The target is a small CPxCG-related zinc finger protein, or possibly one domain of it: MGTAAEDIVCPLCGEDHVVRYRIKGTADEFWMCPECESLWRPGADPHRSTEAYLSVYLEARGLDPGGVELERVER

The starting minibinder has 74 residues: SNLFLEILAKIDEAIKDPTEEVIAEIKALLDEFLDEMGEEEEHLLFGIKRGAHELRKKDPEAFREIIRVIKEKR

A model of the two together, with the target as the first chain:
């Protein structure tokens, strides 16, 4: 369910909204709370809890969190 | 600097035994760290958030409290 316009409040921290991101220069997209960095893979429901978070996601792809750039995806 | 390493060590302590005292210490150290943090140290928040996510597995409320401290200073 891609409802970026609904302002989904992060169910884990409550401090920001879940936003769609892409790793700059790639086709790798996901939903993430920019405050706590909880992360939802494509197909996961952002209204529900997730075990994934940014640093683990990037490590699984061989990337260093300090060396990648994320960009917000509109739409 | 030394505050960043102290925060990580306290989070590791909380992961083993999340007491109110340890959580309060993390919040106080983090508050002080954020007051001193410049843009050049912003990447260190990745490490703190990683530790907070490990703590969340055992104490979800402590996780939310830590994220709130970061939010309020930003």
């Amino acid at each position: 369910m891609g409802t970026a316009a609904e302002d989904i409040v992060c169910p884990l921290c409550g401090e920001d909204h879940v936003v769609r991101y892409r790793i700059k220069g790639t086709a790798d997209e996901f939903w993430m709370c920019p405050e706590c960095e909880s992360l939802w893979r494509p197909g996961a429901d952002p209204h529900r809890s997730t075990e994934a978070y940014l640093s683990v996601y990037l490590e699984a792809r061989g990337l260093d969190p300090g060396g990648v750039e994320l960009e917000r995806v509109e739409r | 600097s030394n505050l960043f390493l102290e925060i990580l060590a306290k989070i590791d302590e909380a992961i083993k035994d999340p007491t109110e005292e340890v959580i309060a210490e993390i919040k106080a150290l983090l508050d002080e760290f954020l007051d001193e943090m410049g843009e050049e140290e912003e990447h260190l928040l990745f490490g703190i958030k990683r530790g907070a996510h490990e703590l969340r597995k055992k104490d979800p409320e402590a996780f939310r409290e830590i994220i709130r401290v970061i939010k309020e200073k930003r």

The site is mostly loops (target L12, C13, E15, P34 to C36, S49 to E51 and Y53), joined by strand residues E37 and S38 and helical residues L54, S55, P65 and G66. The binder's third helix runs from the target's L54 and P65 past Y53 and E37, while its fourth covers L12, C13, E15, E35 and C36. All structures and binding effects here are predictions from modelled interfaces, not measurements. Substitutions are always in the binder, and each candidate is built on and compared with the current lead, initially the starting design.

Is H to M at position 43 predicted to enhance affinity, reduce it or leave it unchanged? Enhance it. Neither side chain makes steady target contact from this spot on helix 3, although binder R50 now packs against target S55. The benefit may be indirect, and the candidate becomes the lead.

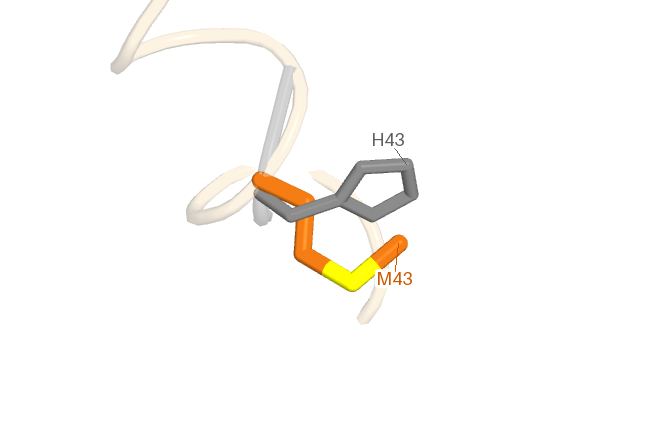
H to M at position 43, with the old side chain gray and the new one orange; target residues, blue in these close-ups, are too distant to appear. In every panel, a dashed line is a polar contact in that particular model; a bond that most other predictions lack is treated as absent in the text.

Does F to V at position 63, with I to K at 70, at least match the current lead? No, it is predicted to fall far short, with no reliable bound arrangement. On helix 4, F63 covers target L12, C13 and C36, while I70 only grazes target E35. Valine is probably too small to fill the ring's place, but the lysine may also contribute.

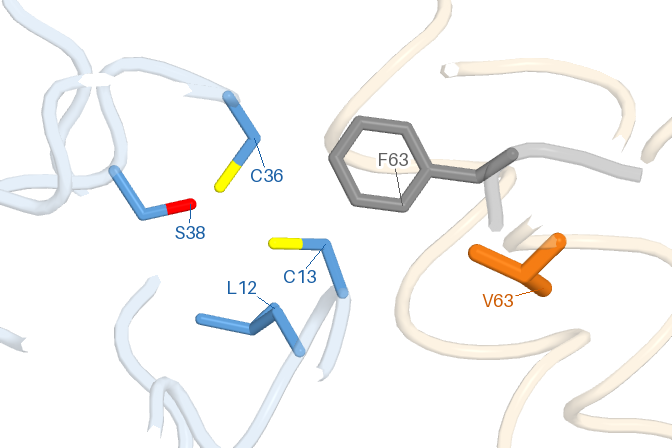
F to V at position 63, beside target L12, C13, C36 and S38.

If we swap in K to F at position 49 and K to R at 71, does the binder hold on any differently? Yes, its predicted hold is far weaker, and its placement becomes uncertain. In the lead, K49 on helix 3 forms a salt bridge with target E37 and a hydrogen bond to the E35 backbone. K71 on helix 4 engages the side chain and backbone of target E15. Arginine keeps a positive charge and can donate hydrogen bonds, whereas phenylalanine offers neither, making position 49 the likelier culprit.

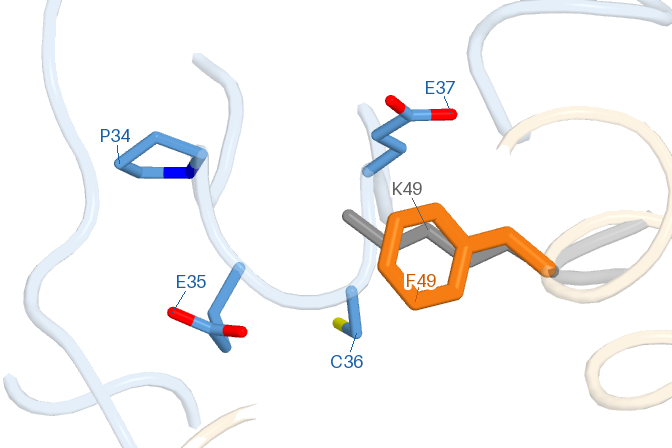
K to F at position 49, overlaid on the earlier design's pose, with target P34, E35, C36 and E37.

Were the binder to carry R to Y at position 50 and K to Y at 71, how would it fare? Likely far worse than the lead, as no convincing complex emerges. R50 on helix 3 pairs with target E59 and contacts Y53 and S55, while K71 lies against target E15 and E35. Rigid, neutral rings may suit these acidic surroundings poorly, though their effects cannot be separated.

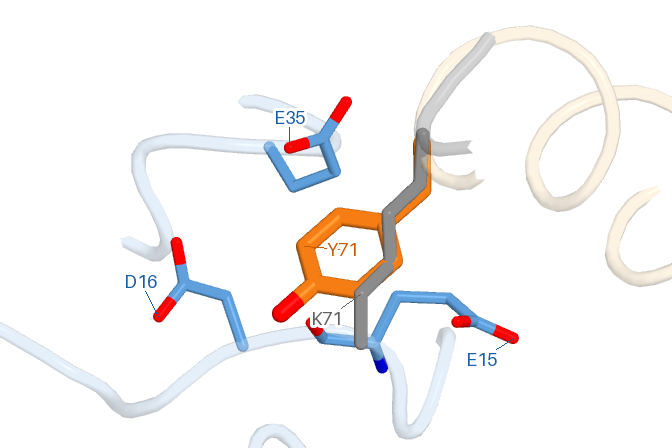
K to Y at position 71, overlaid on the earlier design's pose, with target E15, D16 and E35.

How should we categorise E to D at position 41 together with F to M at 46? As affinity-enhancing, by prediction. Both sit on helix 3, where position 41 has no steady target contact before or after. M46 keeps the ring's packing on target L54, S55 and P65 but loses L58. Binder R50 also loses target S55, and binder R64 loses target L12. Flexible methionine may fit this largely nonpolar patch well, but the contacts do not explain the gain. Both substitutions carry forward.

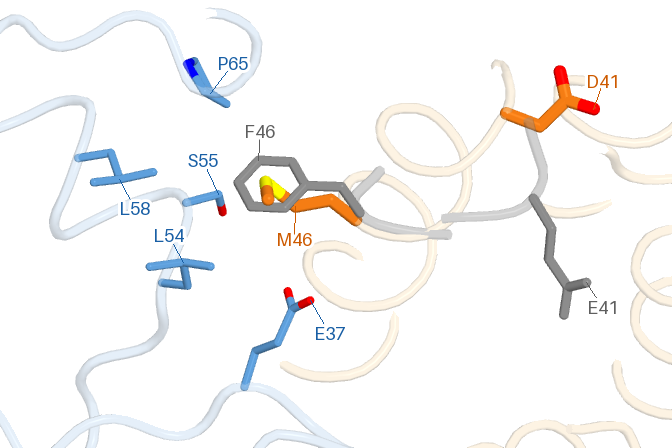
F to M at position 46 and E to D at 41, with target E37, L54, S55, L58 and P65.

We need a binder at least as good as the current lead, so does R to K at position 50 clear that bar? Yes, it roughly matches it in the prediction. Lysine still packs on target Y53 but gives up the salt bridge to target E59, suggesting that this pairing adds little. The lead keeps its arginine.

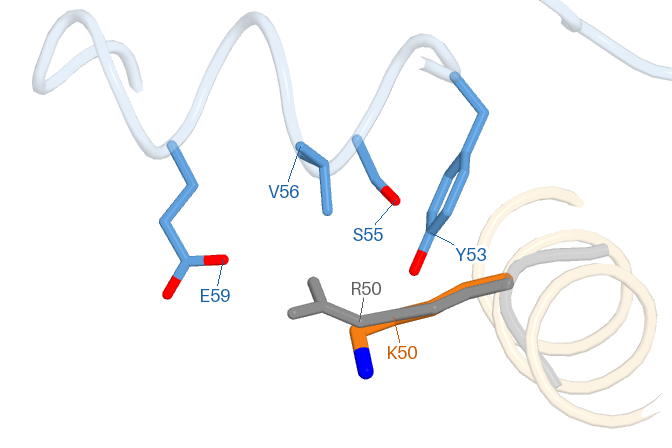
R to K at position 50, beside target Y53, S55, V56 and E59.

Does swapping in R to S at position 50 and R to Q at 64 change the binder's grip? Yes, it is predicted to hold on better. S50 keeps the packing on target Y53 and trades the E59 salt bridge for a hydrogen bond to target S55. On helix 4, Q64 still packs on target C13 and adds a hydrogen bond to the L12 backbone. Shorter, neutral polar side chains seem to suit these nearby partners, though this candidate cannot apportion the credit. It becomes the lead.

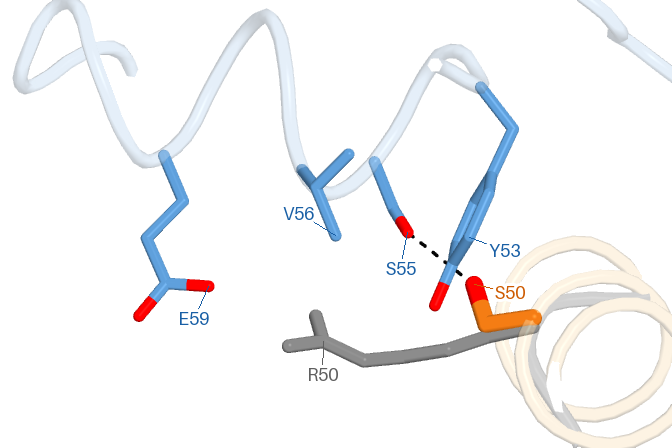
R to S at position 50, beside target Y53, S55, V56 and E59.

How would a binder with M to E at position 46 and K to N at 57 compare? Likely far worse, with no dependable docking. M46 rests on target L54, S55 and P65, whereas K57, further along helix 3, merely brushes target E51. Putting a charge against leucine and proline is the more plausible cause, since glutamate would shed water without finding a complementary charge.

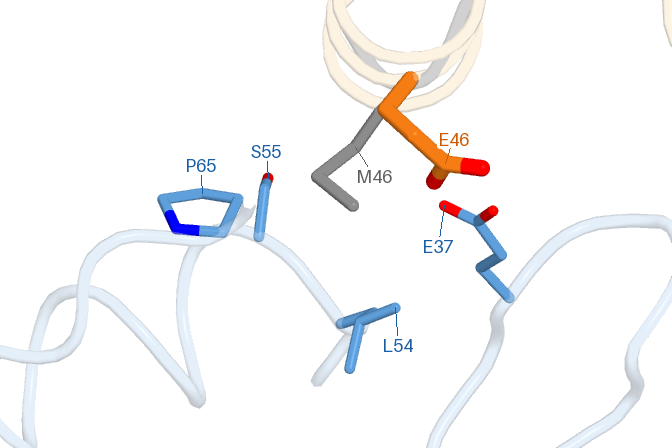
M to E at position 46, overlaid on the earlier design's pose, with target E37, L54, S55 and P65.

Is I to N at position 67, with R to L at 74, affinity-enhancing, reducing or neutral? Strongly reducing, in the prediction, and the binder finds no settled position. I67 on helix 4 nestles among target C13, E15, E35 and C36, while R74 on the terminal loop makes no lasting contact. Polar asparagine probably cannot replace isoleucine's nonpolar packing, though the pair leaves this unproven.

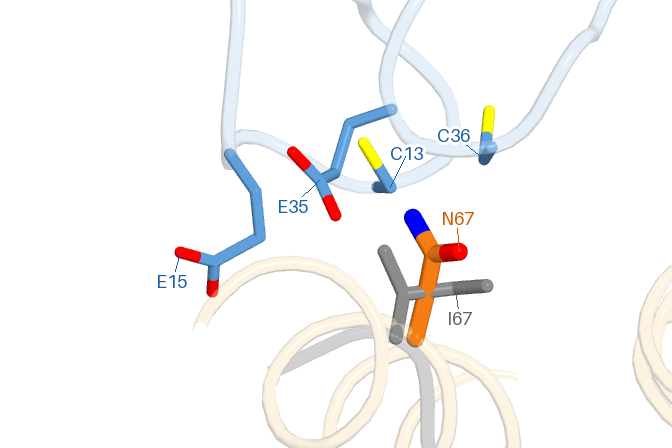
I to N at position 67, overlaid on the earlier design's pose, with target C13, E15, E35 and C36.

Does S to R at position 50 meet the standard of the current lead? No, it is predicted to fall short. Arginine packs on target Y53 and restores the E59 salt bridge, but the hydrogen bond to target S55 disappears. This lone substitution shows that, with Q64 present, serine is favoured here, perhaps because a short-range hydrogen bond is worth more than a flexible ion pair.

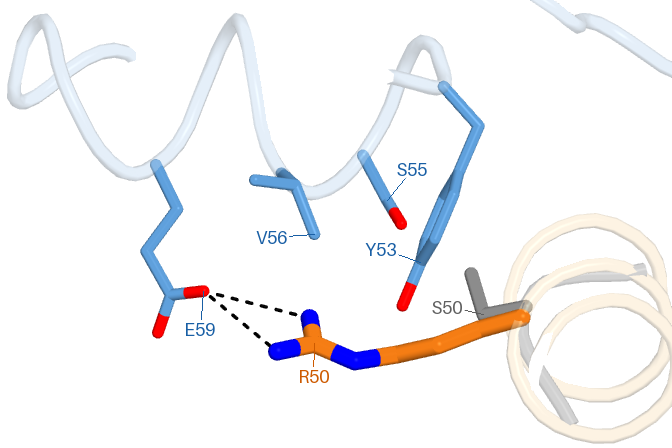
S to R at position 50, beside target Y53, S55, V56 and E59.

If we swap in S to R at position 50 along with H to R at 53, does the hold change? Yes, the predicted hold is far weaker, and no binding geometry can be trusted. Binder H53 on helix 3 packs between target S38 and Y53 and hydrogen-bonds to the C36 backbone. Arginine at 50 alone costs less and leaves a defined complex, so the extra damage points to position 53, where arginine may be too long for the niche.

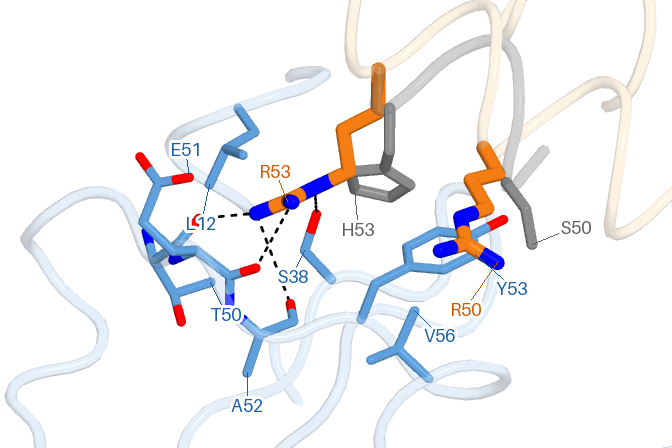
H to R at position 53 and S to R at 50, with target L12, S38, T50, E51, A52, Y53 and V56.

Were the binder to carry K to F at position 49 and R to H at 74, how would it do? Likely far worse, without a credible bound structure. Binder R74 has no steady partner to lose, whereas phenylalanine cannot reproduce K49's bonds to target E37 and the E35 backbone. A second large loss with F49 strengthens the suspicion that this site needs lysine's chemistry.

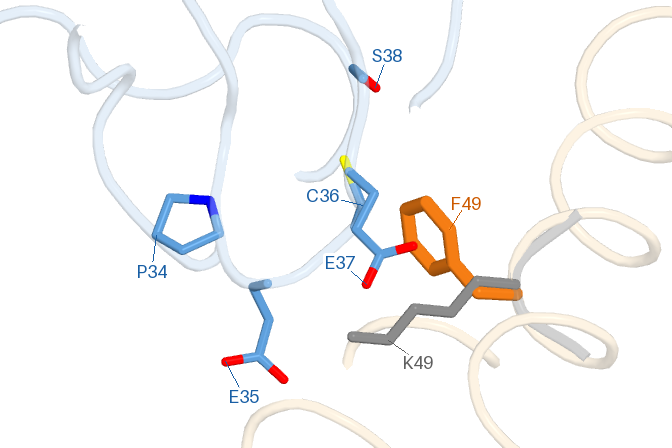
K to F at position 49, overlaid on the earlier design's pose, with target P34, E35, C36, E37 and S38.

Which category fits K to Q at position 49 combined with H to N at 53? Sharply affinity-reducing, by prediction, with the binding mode unresolved. In the lead, these residues bond to the backbone of target E35 and C36. Both replacements can donate hydrogen bonds, but glutamine lacks a charge for target E37 and asparagine lacks a ring for target Y53. Polarity alone seems insufficient at one or both positions.

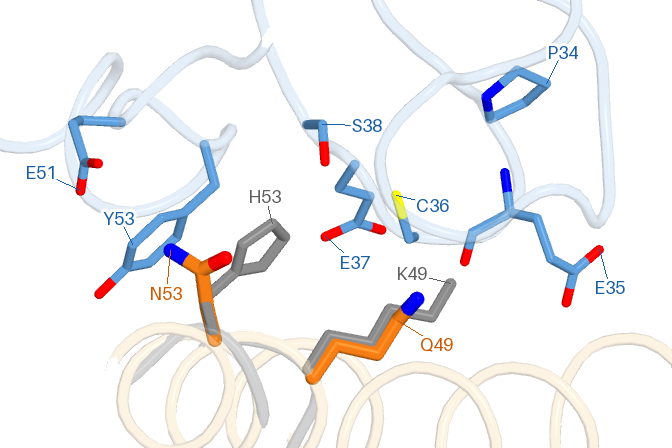
K to Q at position 49 and H to N at 53, overlaid on the earlier design's pose, with target P34, E35, C36, E37, S38, E51 and Y53.

Is a candidate with Q to H at position 64 and R to N at 74 at least as good as the lead? No, it is predicted to be far worse, and its docking is doubtful. A rigid histidine may miss Q64's hydrogen bond to the target L12 backbone. Yet arginine at 64 gave a defined complex without that bond, and R74 has no steady contact, so the size of the loss is unexplained.

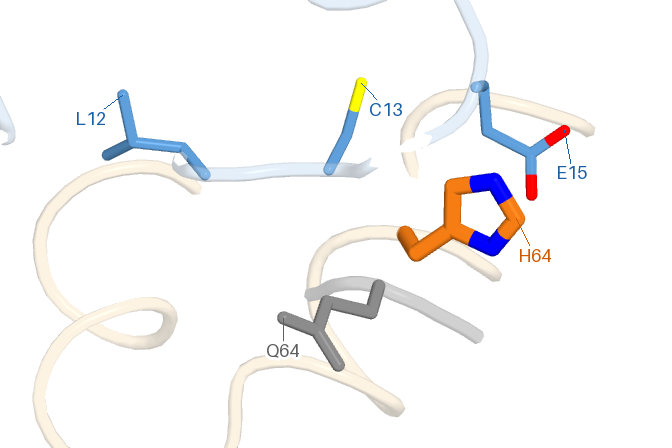
Q to H at position 64, beside target L12, C13 and E15.

Does the binder hold on differently with K to E at position 49 and R to V at 68? Yes, it is predicted to lose much of its hold, leaving no clear placement. K49 pairs with target E37, and R68 on helix 4 pairs with target E15. Glutamate would face a like charge, and valine cannot form a salt bridge, so either could be responsible.

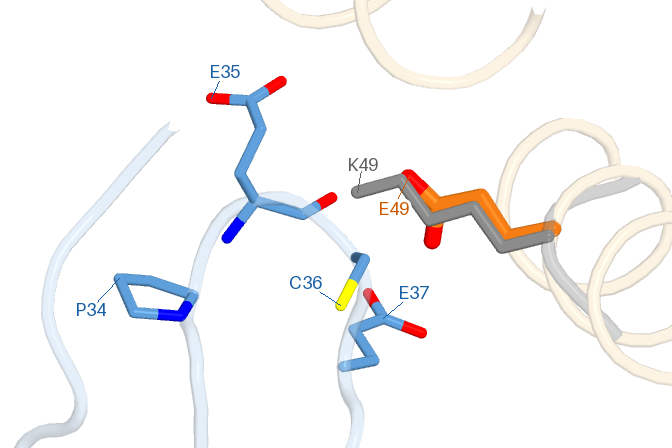
K to E at position 49, overlaid on the earlier design's pose, with target P34, E35, C36 and E37.

How would the binder fare with S to K at position 50 and K to R at 71? Likely worse than the lead. K50 packs on target Y53 but loses the hydrogen bond to target S55. R71 retains lysine's contacts with target E15 and E35 and adds a hydrogen bond from its own backbone to E35, while binder K49 gains packing on target C36. Since lysine earlier matched arginine at 50, and arginine trails serine, position 50 could account for the decline.

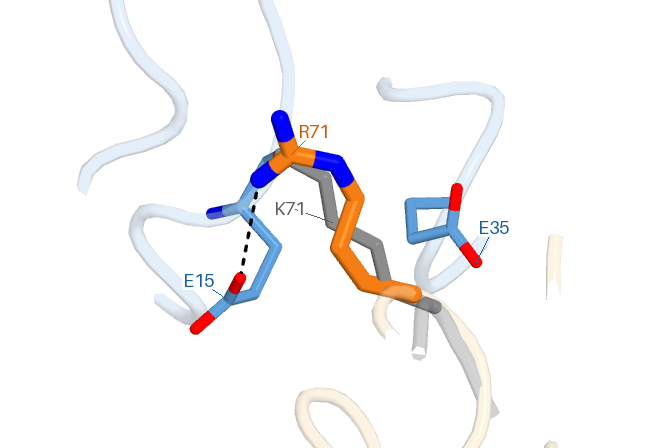
K to R at position 71, beside target E15 and E35.

The best design overall carries D41, M43, M46, S50 and Q64: SNLFLEILAKIDEAIKDPTEEVIAEIKALLDEFLDEMGEEDEMLLMGIKSGAHELRKKDPEAFQEIIRVIKEKR

It is predicted to bind far better than the starting design, with a confidently modelled interface in which binder M43 now touches target G66.

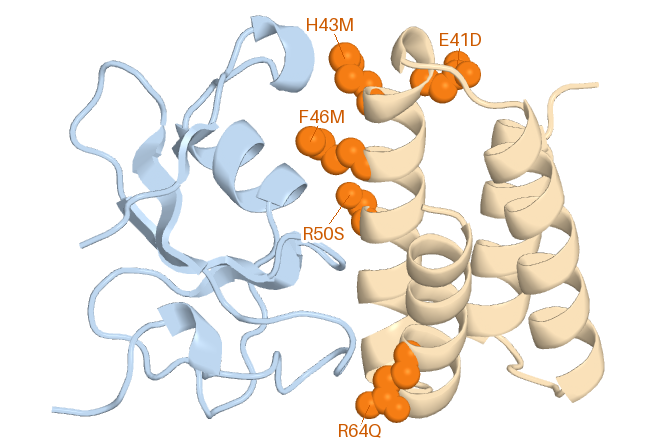
The final complex, with the target pale blue, the binder pale orange and the side chains that differ from the start as orange spheres.

For this target, the predictions favour nonpolar side chains at binder position 46, against target L54 and P65, and at 63 and 67, over target C13 and C36. They favour positive charges at 49, 68 and 71, facing target E37, E15 and E35. Position 50 does best with a small serine that bonds to target S55, histidine at 53 fits between target S38 and Y53, and glutamine at 64 reaches the target L12 backbone. Binder E54 and R56, which bond to target Y53 and the T50 backbone, remain untested. The predictions argue against long basic residues at 50 and, less certainly because those substitutions came in pairs, against removing the charge at 49, replacing the histidine at 53, shrinking 63, or making 46 or 67 polar.